The target was a four-helix bundle protein from Chitinophagaceae.

Target sequence: MENKYVDLEQRTERFSLAIRDFCVKIKKDTINLEYIKQVVRSAGSVGANYIEANDGLGNKDKKMKIRISKKEAKESAYWLRHVLVYEKVDLEKIKLELISEAQQLVLIFAAILRKLDD

Starting minibinder sequence: QLKKNVDLDNLEEAKEYIAEAFSEYHDEIARVHGLDPDGDEASDKIAELIAQVEKAENKNEAQTYLDILRALLGL

Predicted complex (target, then binder):
């Protein structure tokens, strides 16, 4: 039996790991520690809820999990905008790329929800 | 059959493939959005999606729109 490859599951995991790697590089002051805690949680929740949505749930329960994944992606972008990188150009570039990826995941989840409502 | 991944040789070729796919599935995309496939709103929606594909600056952004199209089709 051919193993089905699910690109979006891998993409959400890569997002969470990229957030982790970014957070390793940024200054750990009292303010940033709070934002790091929030974004590490929300980024991990995107993929965790999406994996659960794919785990044989009925349509209503699948929609619920996809809504959570979408919400957590929006929240990840929100917390990323709060993280201070102290004008370090390379970290600012990475932060903007992660915000863009979070926004792209929101669009994909919105399309999935659109189809599930059909 | 619609591709799962944008694995074409270059970005512009990938964007052309995806834009053509949005056009090919015009009627189904319209219906998923609750729009009359023959109406101006459907044409505007598809044109908007194609315009976003054309703005993609890298394969990851292009892949997003392929993923969106696949999701709208239930794939």
């Amino acid at each position: 039996m051919e193993n089905k490859y699910v690109d979006l599951e891998q993409r959400t995991e890569r997002f969470s790991l990229a957030i982790r790697d970014f957070c390793v590089k940024i200054k750990k002051d009292t303010i940033n520690l709070e934002y790091i805690k929030q974004v590490v949680r929300s980024a991990g929740s995107v993929g965790a809820n999406y994996i659960e949505a794919n785990d044989g749930l009925g349509n209503k329960d699948k929609k619920m999990k996809i809504r959570i994944s979408k919400k957590e992606a929006k929240e990840s972008a929100y917390w990323l905008r709060h993280v201070l990188v102290y004008e370090k150009v390379d970290l600012e570039k990475i932060k903007l790329e992660l915000i863009s990826e979070a926004q792209q995941l929101v669009l994909i989840f919105a399309a999935i929800l659109r189809k599930l409502d059909d | 059959q619609l591709k799962k991944n944008v694995d074409l040789d270059n970005l512009e070729e990938a964007k052309e493939y995806i834009a053509e796919a949005f056009s090919e599935y015009h009627d189904e995309i319209a219906r998923v959005h609750g729009l009359d496939p023959d109406g101006d709103e459907a044409s505007d929606k598809i044109a908007e999606l194609i315009a976003q594909v054309e703005k993609a600056e890298n394969k990851n952004e292009a892949q997003t729109y392929l993923d969106i199209l696949r999701a709208l089709l239930g794939l």

All structures and binding outcomes described here were computed, and none was measured.

## Design 1: L72F

The starting minibinder served as the first template. Its L72, in helix 3, rested against target A111 and R114. With L72F, predicted binding was essentially unchanged, and the template was kept. The phenylalanine still met A111 but no longer packed against R114, suggesting that the site accepted a larger hydrophobic side chain without benefiting from it.

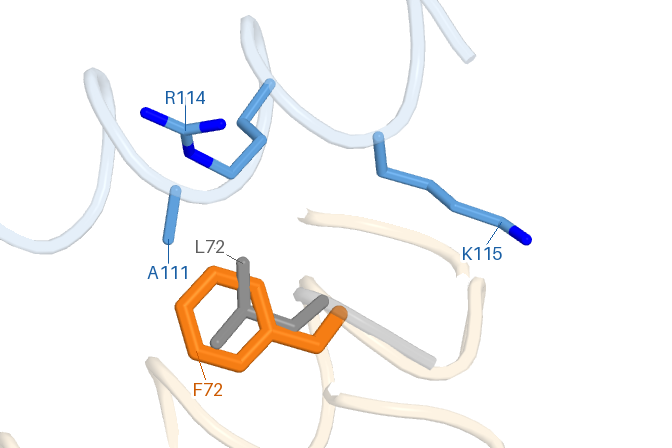
L72F beside target A111, R114 and K115, with the old side chain in gray, the new one in orange and target residues in blue. Dashes in these pictures mark polar contacts in a single prediction; the text goes by what most predictions agree on, which may be fewer bonds.

## Design 2: L72D+L73Q

Adjacent helix 3 leucines became polar: L72, which contacted target A111 and R114, and L73, which only grazed target K115. Predicted affinity decreased sharply, and the binder could not be placed reliably. Losing nonpolar surface and putting a charge beside A111 may have been responsible, although the effects of the two mutations could not be separated.

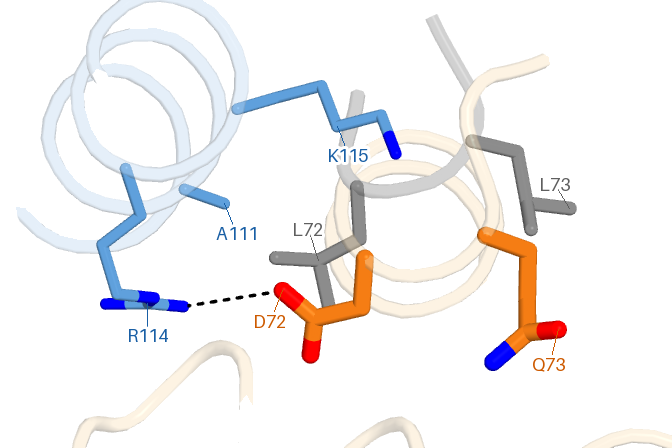
L72D+L73Q with target A111, R114 and K115.

## Design 3: N60F+I68L

In helix 3 of the template, N60 hydrogen-bonded to target E101, and I68 sat against target L107, I108 and A111. The double mutation gave much weaker predicted binding and no well-defined complex. Phenylalanine cannot form the asparagine's side-chain hydrogen bond, and leucine branches farther from the backbone than isoleucine, so either change could have spoiled the fit.

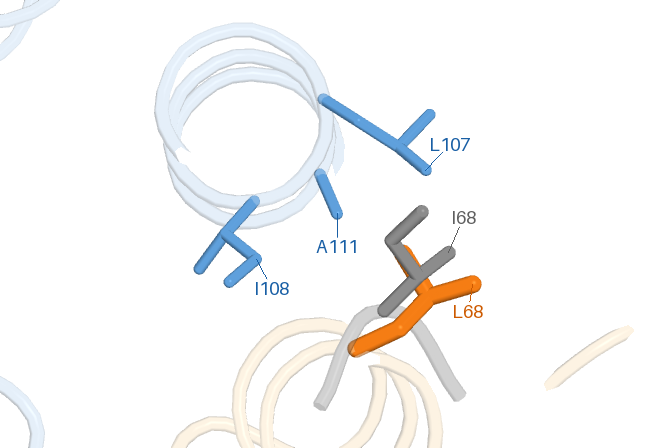
I68L with target L107, I108 and A111.

## Design 4: N60E+I68W

Here binder N60, the partner of target E101, became acidic, while I68, on the target's L107, I108 and A111 patch, became tryptophan. Predicted binding was far weaker, with no dependable binding geometry. Repulsion between the glutamates and crowding by the large indole ring were both plausible causes.

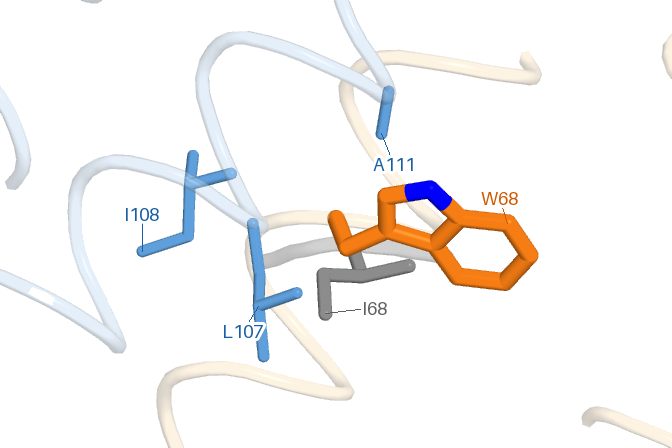
I68W superimposed on the template's pose, with target L107, I108 and A111.

## Design 5: A71V

Binder A71, in helix 3, faced target A111 and I112. Enlarging it to valine left predicted affinity about the same, and the mutation was not retained. V71 kept both partners. Elsewhere, binder K4 gained a salt bridge to target E2 and the binder's L72 backbone hydrogen-bonded to target K115, while packing was lost between binder V32 and target K115 and between binder D67 and target I108. These shifts may have offset one another.

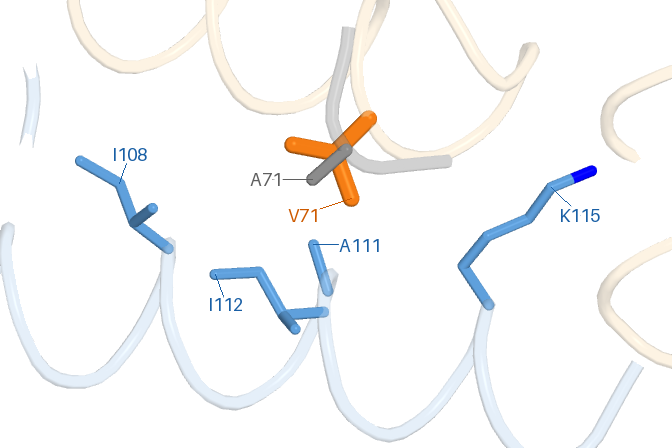
A71V with target I108, A111, I112 and K115.

## Design 6: E61R

This mutation reversed the charge of binder E61, a helix 3 residue that only brushed target S100 and Q104. A large decrease in predicted affinity followed, and the binder's placement became uncertain. The glutamate's marginal contacts did not explain an effect of this size.

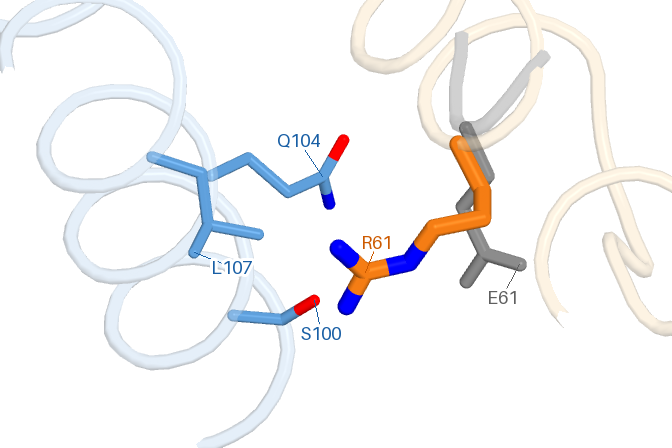
E61R overlaid on the template's pose, with target S100, Q104 and L107.

## Design 7: E61Q

The same binder glutamate, at the fringe of target S100 and Q104, became a neutral amide of similar size. Predicted binding was comparable to that of the template, which stayed in place. Q61 made the same faint contacts. A negative charge therefore seemed dispensable here, pointing to arginine's positive charge or bulk as the earlier problem.

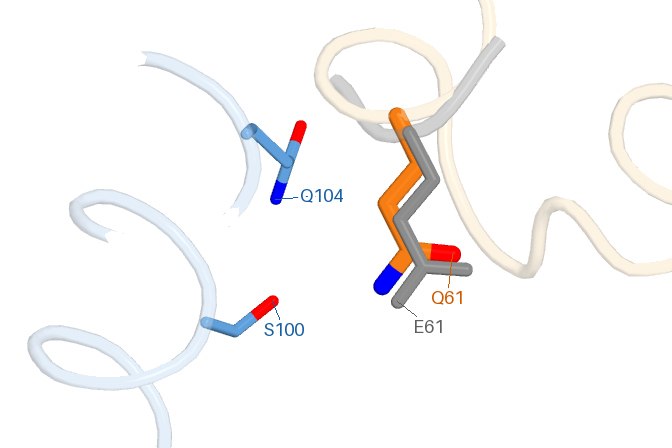
E61Q with target S100 and Q104.

## Design 8: D67I

Binder D67, in helix 3, formed a salt bridge with target R11 and lay against target I108. With isoleucine in its place, predicted binding was stronger, and this design became the template. I67 gave up the salt bridge, kept the I108 contact and reached target Y5. Nonpolar packing beside I108 was probably worth more than the ion pair, whose attraction would be partly offset by the cost of stripping water from its charges.

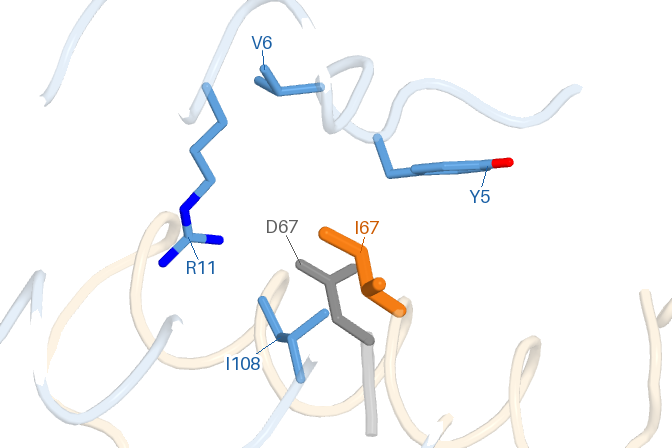
D67I with target Y5, V6, R11 and I108.

## Design 9: L72F

In the template carrying D67I, binder L72 still contacted target A111 and R114. Replacing it with phenylalanine made no appreciable difference to predicted affinity, so leucine stayed. As in design 1, the ring packed against A111 alone, and its extra surface appeared to add nothing.

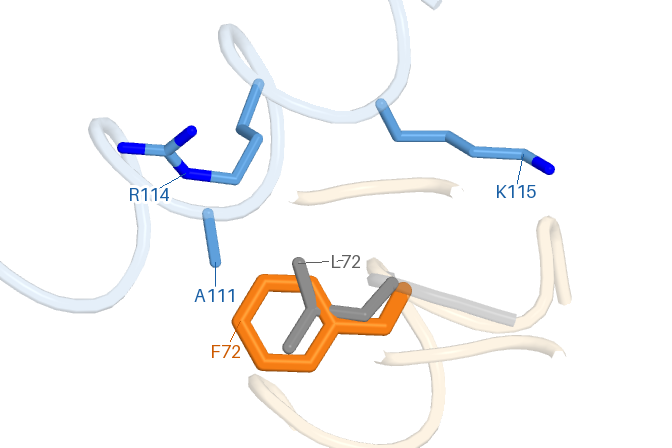
L72F with target A111, R114 and K115.

## Design 10: D9Q+I68V

Binder D9, in a loop, made glancing contact with target K4, whereas binder I68 nestled against target L107, I108 and A111. Predicted binding held steady when both were mutated, and neither change was carried forward. Q9 had no persistent target contact, but V68 preserved the isoleucine's partners. Binder N60 also gained a hydrogen bond to target Q104, and binder Y65 packed against L107. Valine shares isoleucine's branch at the β-carbon, which may have maintained the fit.

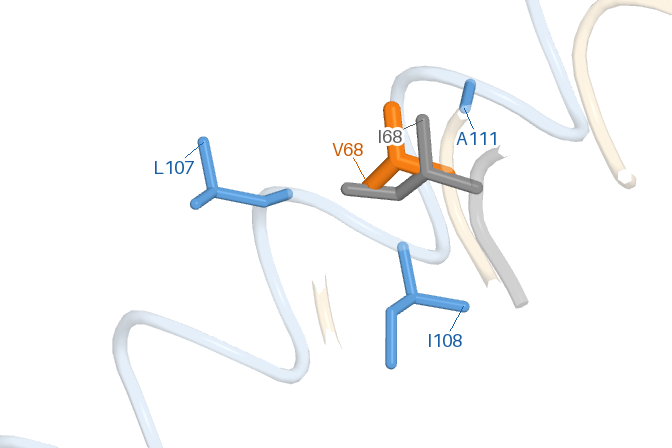
I68V with target L107, I108 and A111.

## Design 11: D9E

This mutation lengthened binder D9, the loop residue just within reach of target K4, while keeping its charge. There was no meaningful change in predicted affinity, and the template was retained. Like glutamine, glutamate found no lasting partner on the target, suggesting that position 9 contributed little to the interface.

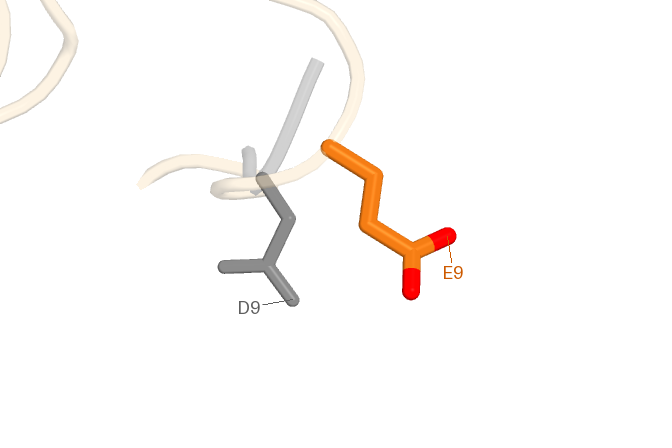
D9E with the old binder laid onto the new pose and no target residue near enough to be drawn.

## Design 12: I68M

Binder I68, on target L107, I108 and A111, was replaced by the flexible, unbranched methionine. Predicted affinity decreased steeply, and no reliable complex emerged. Hydrophobicity alone was evidently insufficient. Valine had been tolerated, whereas the leucine and tryptophan designs had not, consistent with a need for a compact, β-branched side chain, although only methionine was tested alone.

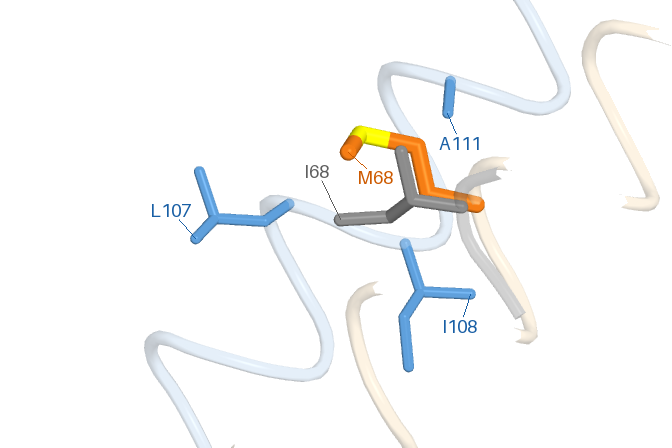
I68M placed on the template's pose, with target L107, I108 and A111.

## Design 13: N60E

Binder N60, hydrogen-bonded to target E101, was changed to glutamate with no accompanying mutation. Predicted binding became much weaker. E60 lost that bond and only skimmed target R11 and Q104. Glutamate lacks the amide's hydrogen-bond donor and would be expected to repel E101. This mutation might therefore have sufficed for the loss in design 4, leaving tryptophan's own effect unresolved.

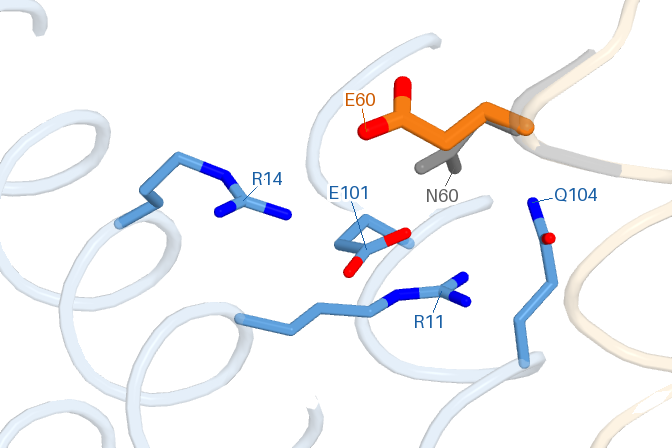
N60E with target R11, R14, E101 and Q104.

## Design 14: T64V

Binder T64, in helix 3, hydrogen-bonded to target R11 and Q104 and packed against Q104 and I108. Valine caused a large decrease in predicted affinity and left the binder without a well-defined position on the target. Because valine has nearly the shape of threonine, with a methyl in place of the hydroxyl, the loss of hydrogen bonding was the likely cause.

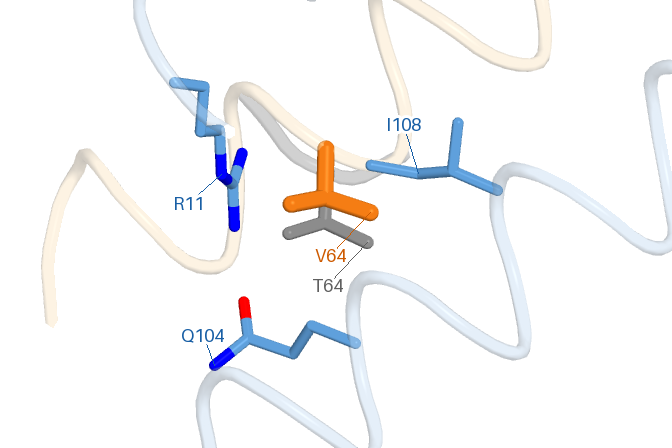
T64V superimposed on the template's pose, with target R11, Q104 and I108.

## Design 15: S43K+L75E

Neither binder S43, in helix 2, nor L75, at the binder's C-terminus, touched the target consistently. Predicted affinity increased with the pair, and both mutations joined D67I in the template. K43 still had no regular target contact, and E75 only grazed target K4. However, target R11 gained hydrogen bonds to binder Q63 and to the backbone of binder N60. A small adjustment of helix 3 or attraction between E75 and K4 may have helped, but the mutated residues' own contacts did not explain the gain, and neither could be credited alone.

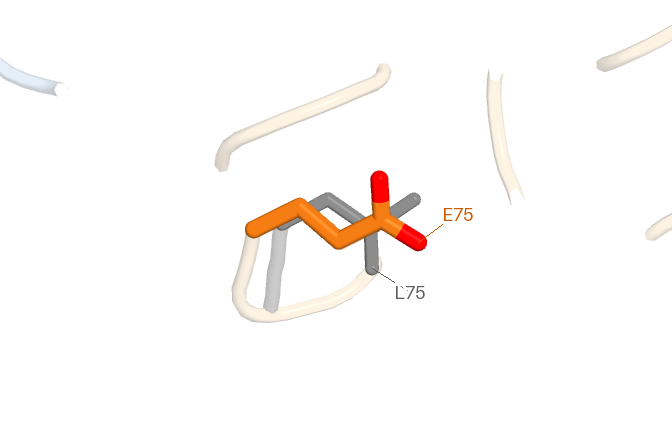
L75E, with no target residue close enough to be drawn.

## Design 16: I67V+L72D

In the updated template, binder I67 packed against target I108 alone, and binder L72 against target A111 and R114. Shortening the first and making the second acidic produced far weaker predicted binding. V67 still reached I108, and D72 formed a salt bridge with R114, but binder V32, I68 and A71 lost their packing against target K115, I108 and I112, respectively. As in design 2, aspartate at position 72 may have disturbed the hydrophobic interface, although a contribution from I67V could not be excluded.

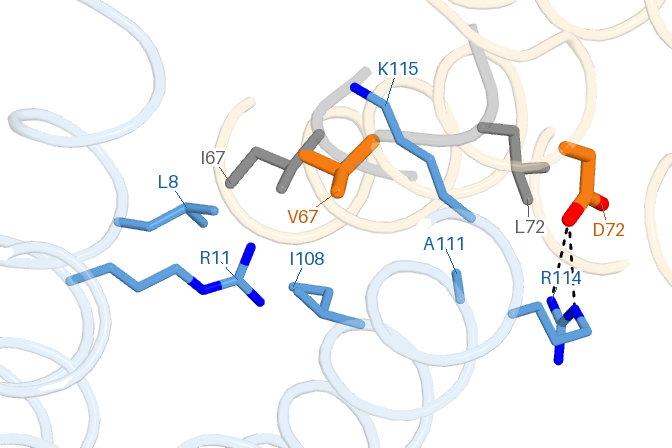
I67V+L72D with target L8, R11, I108, A111, R114 and K115.

## Design 17: A71G

This mutation removed the methyl group with which binder A71 contacted target A111 and I112. Predicted binding was much weaker, and the modelled arrangement of the complex was unreliable. Glycine probably left a gap in the packing and may also have destabilized helix 3. Together with the tolerance of valine, this suggested that the position needed at least a small nonpolar side chain.

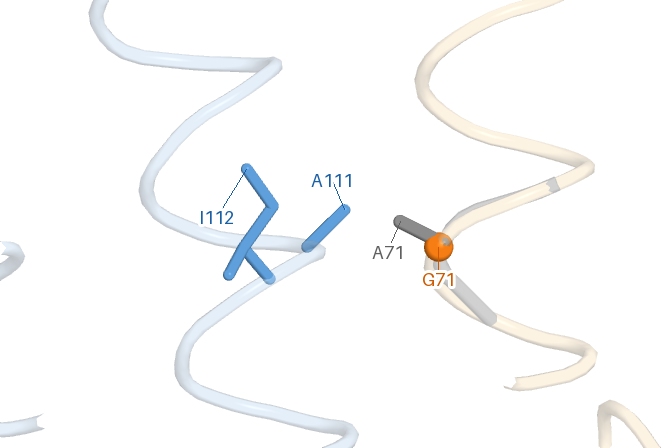
A71G overlaid on the template's pose, with target A111 and I112.

## Design 18: H33D+T64L

Binder H33, in helix 1, leaned on target R114, while binder T64 hydrogen-bonded to target R11 and Q104 and also contacted I108. Mutating both decreased predicted affinity greatly, and no trustworthy binding mode was found. Leucine, like valine, lacks the threonine hydroxyl, which could have been enough to account for the loss. The effect of H33D itself remained unknown.

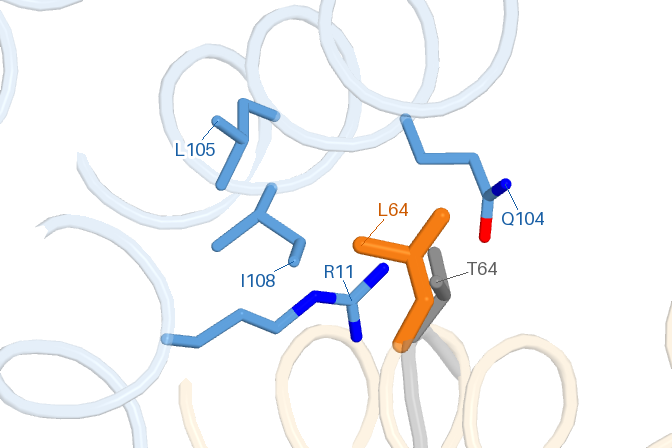
T64L placed on the template's pose, with target R11, Q104, L105 and I108.

## The final design and the target's preferences

Design 15 was the best overall. It differed from the starting minibinder by S43K+D67I+L75E, its predicted binding was far stronger, and its interface was modelled with confidence.

Final sequence: QLKKNVDLDNLEEAKEYIAEAFSEYHDEIARVHGLDPDGDEAKDKIAELIAQVEKAENKNEAQTYLIILRALLGE

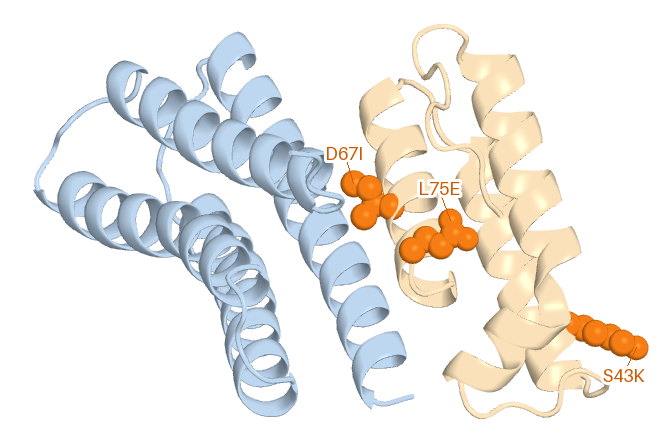
The final complex, with the target in pale blue, the binder in pale orange and side chains that differ from the start as orange spheres.

The predictions favored a binder whose helix 3 covered target L107, I108, A111 and I112 with closely fitting nonpolar side chains. On the binder, this meant isoleucine rather than aspartate at 67, β-branched isoleucine or valine at 68, alanine or valine at 71, and leucine or phenylalanine at 72. Binder V32 and H33 added packing from helix 1 around target R114 and K115, though neither was varied alone.

Beside this patch, the predictions favored neutral hydrogen-bonding groups: binder N60 facing target E101, and the hydroxyl of binder T64 engaging target R11 and Q104, with binder Q63 also bonding to R11. Binder K43 and E75 were favored as a pair, for reasons that remained unclear.

The binder changes to avoid, according to the predictions, were glutamate at 60, arginine at 61, loss of the hydroxyl at 64, methionine at 68, glycine at 71 and, less certainly, aspartate at 72. Around the target's hydrophobic patch, well-fitted nonpolar packing gave stronger predicted binding than salt bridges to the flanking arginines.